# Interface edits in a minibinder against RNA polymerase subunit sigma-24

The binder covered a mostly helical surface of RNA polymerase subunit sigma-24 from Bacteroidota, where hydrophobic side chains lie among lysines, histidines and acidic residues. The starting design had 63 residues in three helices.

Target sequence: MNDAELINQILNGNTNAFAFLVTRYQKLVVHITGRLIQRHDELEDVCQDVFLKVYQNLGKYRYECKLSTWIATIAYNTSINYLRKFKKGDEVAPEDSATLRNLSEFNTVDFEKADLHRYIREQIDLLPVQYRTVLTLFHLEEFSYQEIEQITGMPEGTIKSYLFRAKALLKEKLKFVVDENSLNFVKEITHEN

Starting binder sequence: MRFTLDELEDLFRELMIFGFAVLLVFFDEDDADEAFREFLEYSKEKKENNPDYFRDVINRFLN

Predicted starting complex, target first:
């Protein structure tokens, strides 16, 4: 069933069709919200809020972009609104590095293998939110520059500049930590059957 | 309504972040973008077509 057929079913009151739409797009929504929202204990509630807004506004979707782009716009706006609320109303835990280190140590069954992966995730999470946004949308979710401009309101030149700066910052932070064993693993995982 | 990703999708997401970072370090910027696009495409195919092997390889590395 294509997206247009799903939308028609949902607008006609078929709640099972909405469950199909959620299943189809929940990965996209979780990936966007999960990179933008650093408080992981709120991630499920934010994703639920995204899909509630999708449901409530689906009749306003006008087919002027892909449904994925339209949903990503809602996910982006919902995440940014949460971050504004977080900065305004929530206390930052007194432990930026210490709390992340403690969580790391809590999950240390294979600490040596997990330390690099967790460190990389931490370095991405330390990037400005605009840099995390363009990395996620362009490289991980494979949106075009035009689609990212629609989602975020960023002009294409800004998107390209932020991508370049984000990658340069990450490369400088990671170049002494990531080694050839890591590269060999990356090469190996896609070439075995 | 609750939203739950299965374990395979969580592992895939973490692998993509890891692969992006590794390729970014070892390649010049244009080459890194191309290498990551290829890595992403192959990883999606392996996840789809051989999910048990894909899961086992990632768990071996990440755990």
């Amino acid at each position: 069933m294509n997206d247009a057929e799903l939308i028609n079913q949902i607008l006609n009151g078929n709640t099972n069709a909405f469950a199909f739409l959620v299943t189809r797009y929940q990965k996209l929504v979780v990936h966007i919200t999960g990179r933008l929202i650093q408080r992981h204990d709120e991630l499920e509630d934010v994703c639920q809020d995204v899909f509630l807004k999708v449901y409530q506004n689906l009749g306003k979707y006008r087919y002027e972009c892909k449904l994925s782009t339209w949903i990503a716009t809602i996910a982006y706006n919902t995440s940014i609104n949460y971050l504004r609320k977080f900065k305004k109303g929530d206390e930052v835990a007194p432990e930026d590095s210490a709390t992340l280190r403690n969580l790391s140590e809590f999950n240390t069954v294979d600490f040596e293998k997990a330390d690099l992966h967790r460190y990389i995730r931490e370095q991405i999470d330390l990037l400005p939110v605009q840099y995390r946004t363009v990395l996620t949308l362009f490289h991980l979710e494979e949106f075009s520059y035009q689609e990212i401009e629609q989602i975020t309101g960023m002009p294409e030149g800004t998107i390209k500049s932020y991508l370049f700066r984000a990658k340069a910052l990450l490369k400088e932070k990671l170049k002494f930590v990531v080694d050839e064993n890591s590269l060999n693993f990356v090469k190996e995982i896609t070439h075995e059957n | 309504m609750r939203f739950t990703l299965d374990e395979l999708e969580d592992l895939f997401r973490e692998l993509m972040i890891f692969g992006f970072a590794v390729l970014l370090v070892f390649f010049d910027e244009d080459d890194a973008d191309e290498a990551f696009r290829e890595f992403l495409e192959y990883s999606k195919e392996k996840k789809e077509n051989n999910p048990d092997y894909f899961r086992d390889v990632i768990n071996r590395f990440l755990n």

All structures and outcomes here were computed, with each verdict resting on a prediction rather than a measurement. Each mutant was made from the running best and compared with it. Residues belong to the binder unless marked as the target's.

## Asp52Glu

Predicted affinity rose sharply with Asp52Glu, in helix 3. Neither side chain made a consistent contact with the target. Elsewhere, Arg13 gained a hydrogen bond to target His31, Ile17 met target Leu140 and Tyr42 met target Ile189, while Glu9 lost target Lys27 and Glu14 lost target His117. The extra methylene may have acted indirectly, although the contacts did not show how. This mutant became the running best.

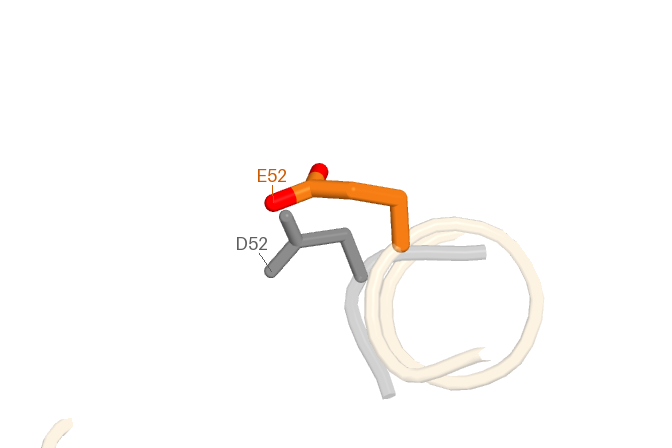
Asp52Glu, with the old binder laid onto the new pose, the old side chain gray and the new one orange; target residues, blue in close-ups, are too distant to appear. The close-ups each come from a single predicted structure, whose polar contacts are dashed; the description keeps to bonds found in a majority of the models.

## Asp10Gln and Val57Trp

Together, Asp10Gln in helix 1 and Val57Trp in helix 3 were predicted to be strongly deleterious. Neutral glutamine gave up the salt bridge to target Lys27, and tryptophan lost the contact valine had made with target Ile189. The binder also shifted, and Arg13 lost interactions with target His31, Leu140 and Glu141. Either the missing charge or the added bulk could have been responsible, and neither edit was kept.

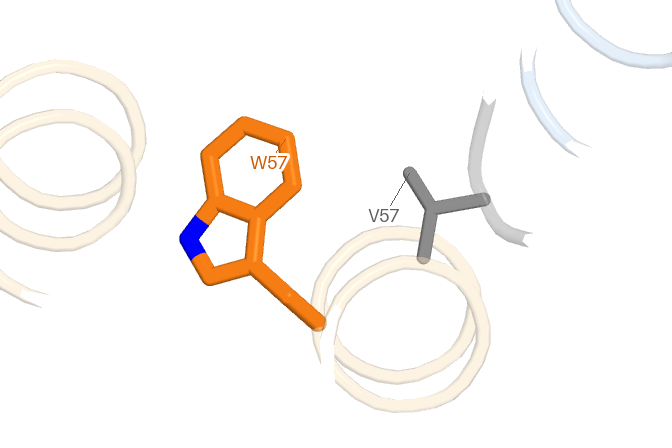
Val57Trp, with the old binder laid onto the new pose and no target residue near enough to draw.

## Phe27Tyr

Phe27Tyr, in the loop after helix 1, was predicted to be neutral. Both residues hydrogen-bonded to target Lys171 through the backbone, which probably explains why an added ring hydroxyl mattered little. Arg13 lost its contact with target Leu140. The running best retained phenylalanine.

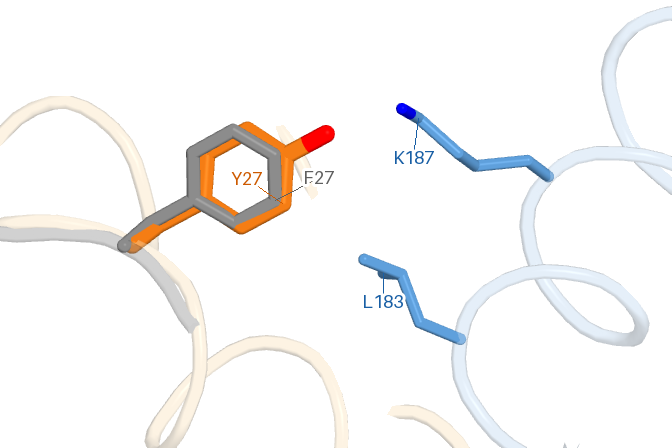
Phe27Tyr, shown with target Leu183 and Lys187.

## Glu38His

With Glu38His, in helix 2, predicted affinity fell steeply. Glutamate had sat near the like charge of target Glu192, whereas histidine had no lasting partner. Removing a repulsion would ordinarily help, and the only loss elsewhere, between Arg13 and target Leu140, had also occurred in the neutral Phe27Tyr mutant. The contacts therefore left this result unexplained. The edit was discarded.

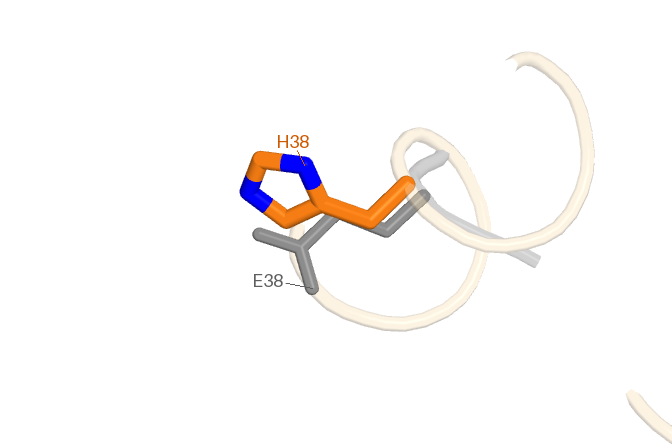
Glu38His, with the old binder superposed on the new pose and no target residue within drawing range.

## Asp6Tyr

The Asp6Tyr mutant was predicted to bind much more weakly. In helix 1, aspartate had only grazed target Lys27, and tyrosine rested against it. However, Arg13 parted from target Leu140, Phe61 left target His117, and Arg60 lost its backbone hydrogen bond to target Lys113. These losses, or the removal of an acid near a lysine, may have outweighed the new contact. Asp6 was retained.

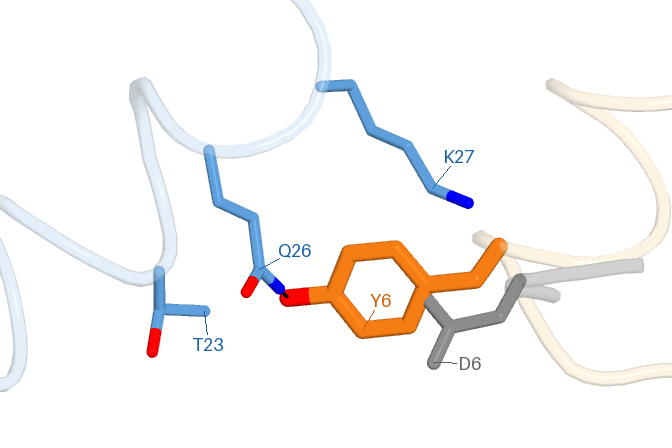
Asp6Tyr, shown with target Thr23, Gln26 and Lys27.

## Glu14Tyr and Leu24Val

Predicted affinity was far lower after the helix 1 edits Glu14Tyr and Leu24Val. Tyrosine lay against target Arg121 but could not reproduce glutamate's salt bridge to it. Valine still touched target Lys167 and Lys171 but, being shorter than leucine, no longer reached target Leu170. The backbone hydrogen bond from Phe27 to target Lys171 was among the other losses. Both edits plausibly contributed, but their effects were not separated, and both were dropped.

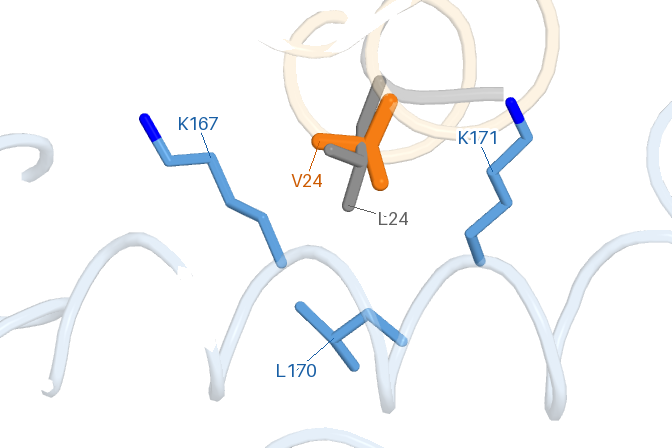
Leu24Val, shown with target Lys167, Leu170 and Lys171.

## Asp10Gln and Phe61Ser

Combining Asp10Gln with Phe61Ser decreased predicted affinity. The salt bridge to target Lys27 again disappeared. In helix 3, serine stayed in contact with target Phe185 and replaced ring packing against target His117 with a hydrogen bond. The binder's N-terminus gained contacts, while Ile17 lost target Leu140. Both mutants carrying Asp10Gln fared worse, suggesting that the charge was useful, though that edit was never tested alone. The running best was unchanged.

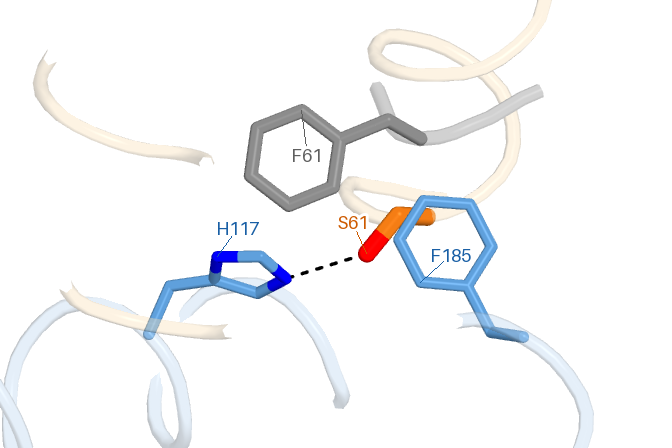
Phe61Ser, shown with target His117 and Phe185.

## Tyr42Lys and Ser43Gln

The mutant carrying Tyr42Lys and Ser43Gln, in helix 2, was predicted to bind more tightly. Tyrosine had covered target Ile189, Thr190 and His191, of which lysine kept only the threonine. Serine had scarcely reached target Ile189, but the longer glutamine packed against it and hydrogen-bonded to its backbone. Lys46 gained a hydrogen bond to the same backbone. These bonds near the end of a target helix may have outweighed the lost aromatic contacts, although neither edit can be credited alone. Both were carried forward alongside Asp52Glu.

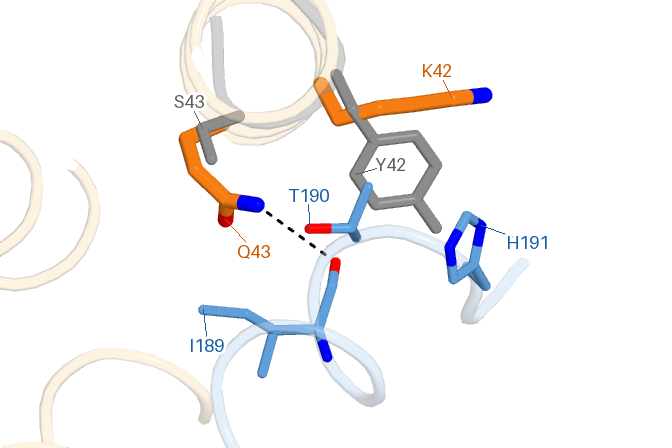
Tyr42Lys and Ser43Gln, shown with target Ile189, Thr190 and His191.

## Asp33Leu and Gln43Glu

A large fall in predicted affinity followed Asp33Leu and Gln43Glu, both in helix 2. The mutant could not be placed reliably on the target, so its contacts were unknown. Asp33 had touched target His139 and formed a salt bridge with target Lys167, which leucine cannot form. Glutamate lacks the amide donor that glutamine had offered the backbone of target Ile189. Either loss might have been decisive, and the pair was rejected.

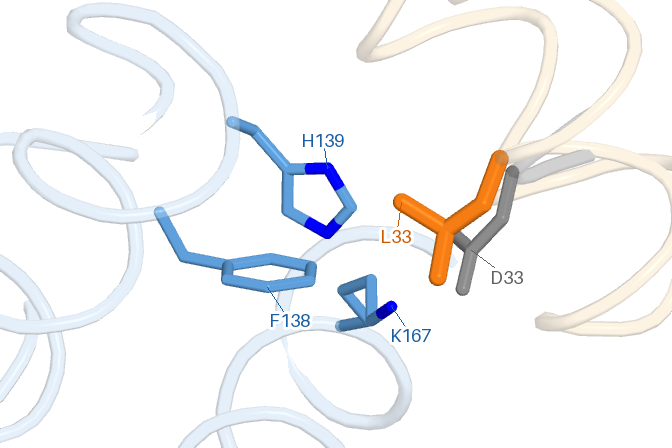
Asp33Leu, with the mutant laid onto the earlier pose beside target Phe138, His139 and Lys167.

## Glu38Arg and Leu40Arg

Glu38Arg and Leu40Arg, in helix 2, left predicted affinity essentially unchanged. Position 38 lost its contact with target Thr190. Arg40 preserved leucine's packing against target Glu142, adding a salt bridge to it and a hydrogen bond to the backbone of target His139. Gains and losses may have cancelled, or both may have been small; the earlier histidine result thus did not establish a need for glutamate at position 38. Neither edit was adopted.

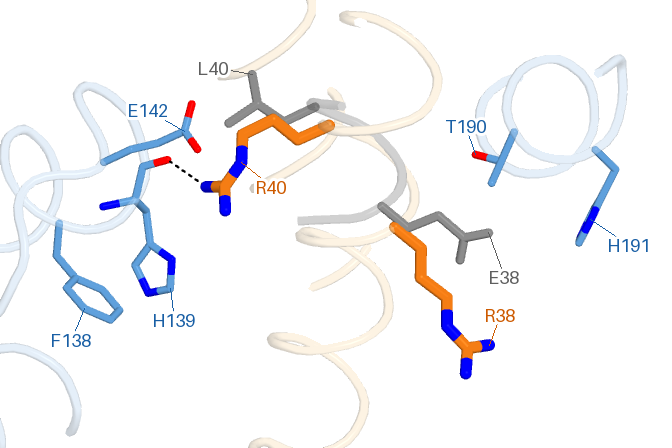
Leu40Arg and Glu38Arg, shown with target Phe138, His139, Glu142, Thr190 and His191.

## Phe20His and Gln43Val

Predicted affinity decreased greatly with Phe20His and Gln43Val. The binder's placement was too uncertain to assign new contacts. In helix 1, Phe20 had nestled against target Leu135, His139 and Lys167, a site that may suit the smaller, more polar histidine poorly. Valine's side chain cannot hydrogen-bond to the backbone of target Ile189. Both replacements of Gln43 thus accompanied large losses, but each came with a second edit. The running best stood.

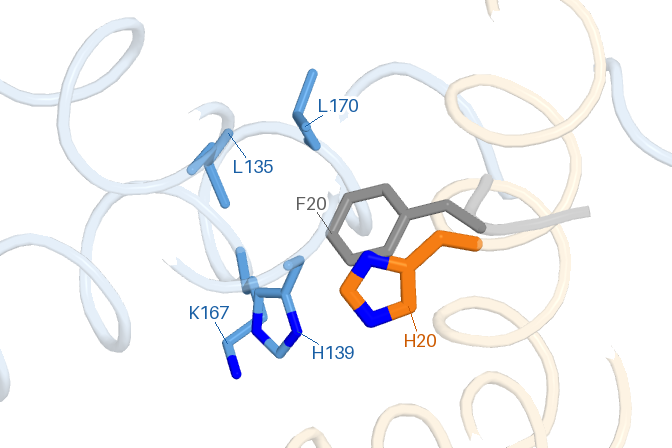
Phe20His, with the mutant laid onto the earlier pose beside target Leu135, His139, Lys167 and Leu170.

## Phe26Ile and Val57Leu

Phe26Ile with Val57Leu was predicted to be deleterious. At the end of helix 1, phenylalanine had spanned target Val178, Asp179, Glu180 and Leu183, while isoleucine reached only the last of these. Leu57, like valine, contacted target Ile189. Loss of the broad ring seemed the likelier cause, although no mutant isolated it. Both edits were set aside.

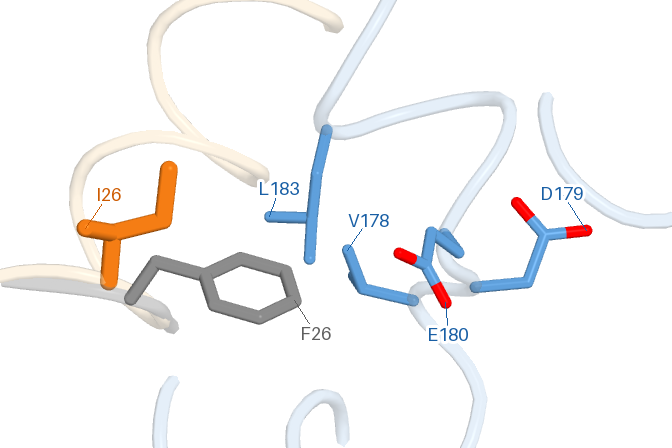
Phe26Ile, shown with target Val178, Asp179, Glu180 and Leu183.

## Asn63Ser

Predicted affinity held steady with Asn63Ser, at the binder's C-terminus. Serine kept the backbone hydrogen bond to target Lys113, so side-chain identity probably mattered little. The edit was not carried forward.

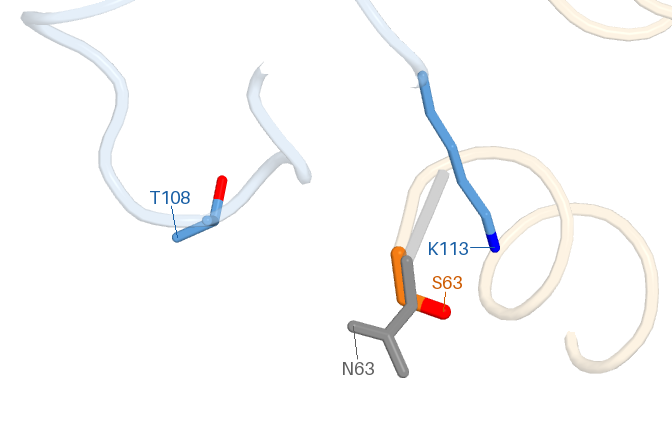
Asn63Ser, shown with target Thr108 and Lys113.

## Leu15Gly and Asp28Glu

Leu15Gly and Asp28Glu together lowered predicted affinity. Glycine removed leucine's hydrophobic contact with target Ile189 and may also have loosened helix 1. Several other contacts rearranged, with Phe18 losing target Val186. In the loop, either acid at position 28 only brushed target Lys171, making glycine the more likely, though unproven, cause. Neither edit was retained.

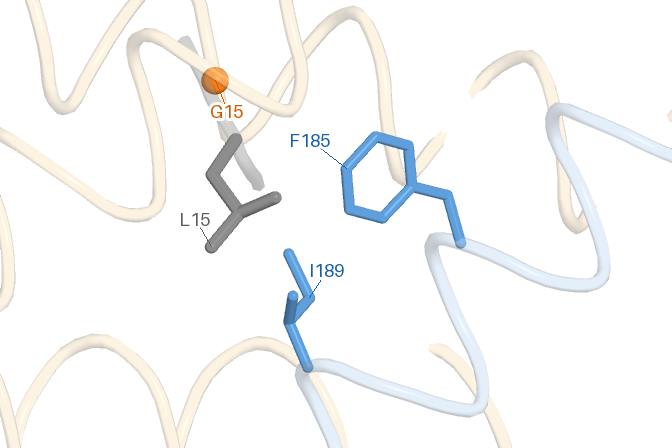
Leu15Gly, shown with target Phe185 and Ile189.

## Glu41Lys and Asn63Ser

The combination of Glu41Lys and Asn63Ser was predicted to be neutral. Lysine removed a helix 2 negative charge near target Glu142 but formed no persistent contact, and Ser63 again kept the backbone bond to target Lys113. Since Asn63Ser alone had also been neutral, the apparent repulsion probably cost little. The running best was kept.

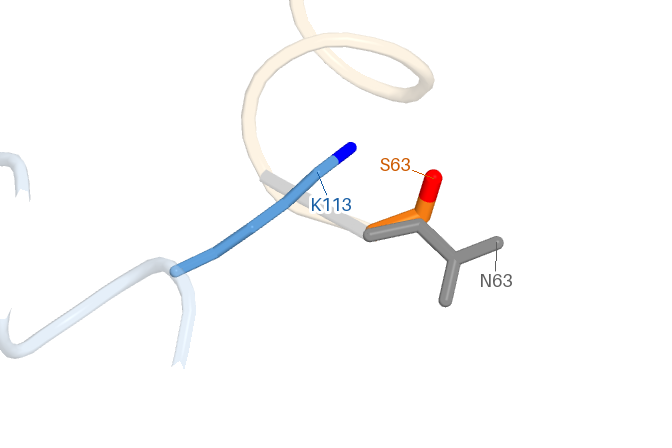
Asn63Ser in the double mutant, shown with target Lys113.

## The design carrying Tyr42Lys, Ser43Gln and Asp52Glu

The best design overall combined Tyr42Lys, Ser43Gln and Asp52Glu. Its predicted affinity was far higher than that of the starting design, and its interface was modelled with confidence.

Final binder sequence: MRFTLDELEDLFRELMIFGFAVLLVFFDEDDADEAFREFLEKQKEKKENNPEYFRDVINRFLN

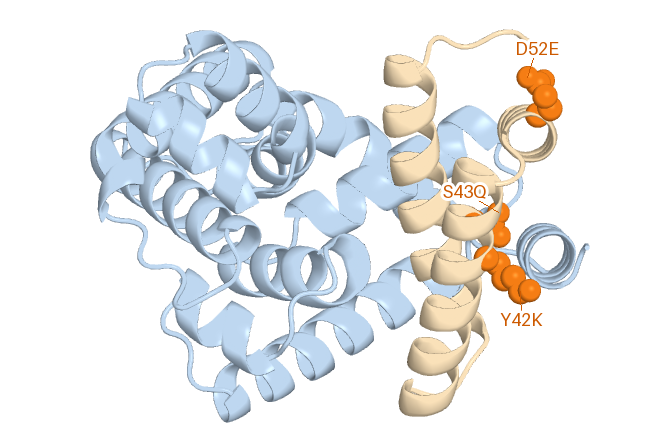
The whole final complex, with the target pale blue, the binder pale orange and the side chains changed by Tyr42Lys, Ser43Gln and Asp52Glu as orange spheres.

## What the predictions favored

The modelled interface centered on the hydrophobic residues of helix 1. Phe18, never edited, lay between two target helices, touching Ile120 on one and Phe185 on the other. The predictions favored keeping phenylalanine at positions 20 and 26 and leucine at 15 and 24. Around this core, they favored acids at positions 10, 14 and 33, facing target Lys27, Arg121 and Lys167 respectively, and the pairing of Lys42 with Gln43, a donor long enough to reach the backbone of target Ile189. These preferences were all inferred from double mutants. Glutamate at position 52 was favored on its own, despite making no direct contact.

The predictions argued against shrinking core side chains or making them polar, removing salt-bridging acids, and placing tyrosine at position 6 or histidine at 38. Adding a contact or relieving a like-charge pair at the rim was not in itself enough to raise predicted affinity.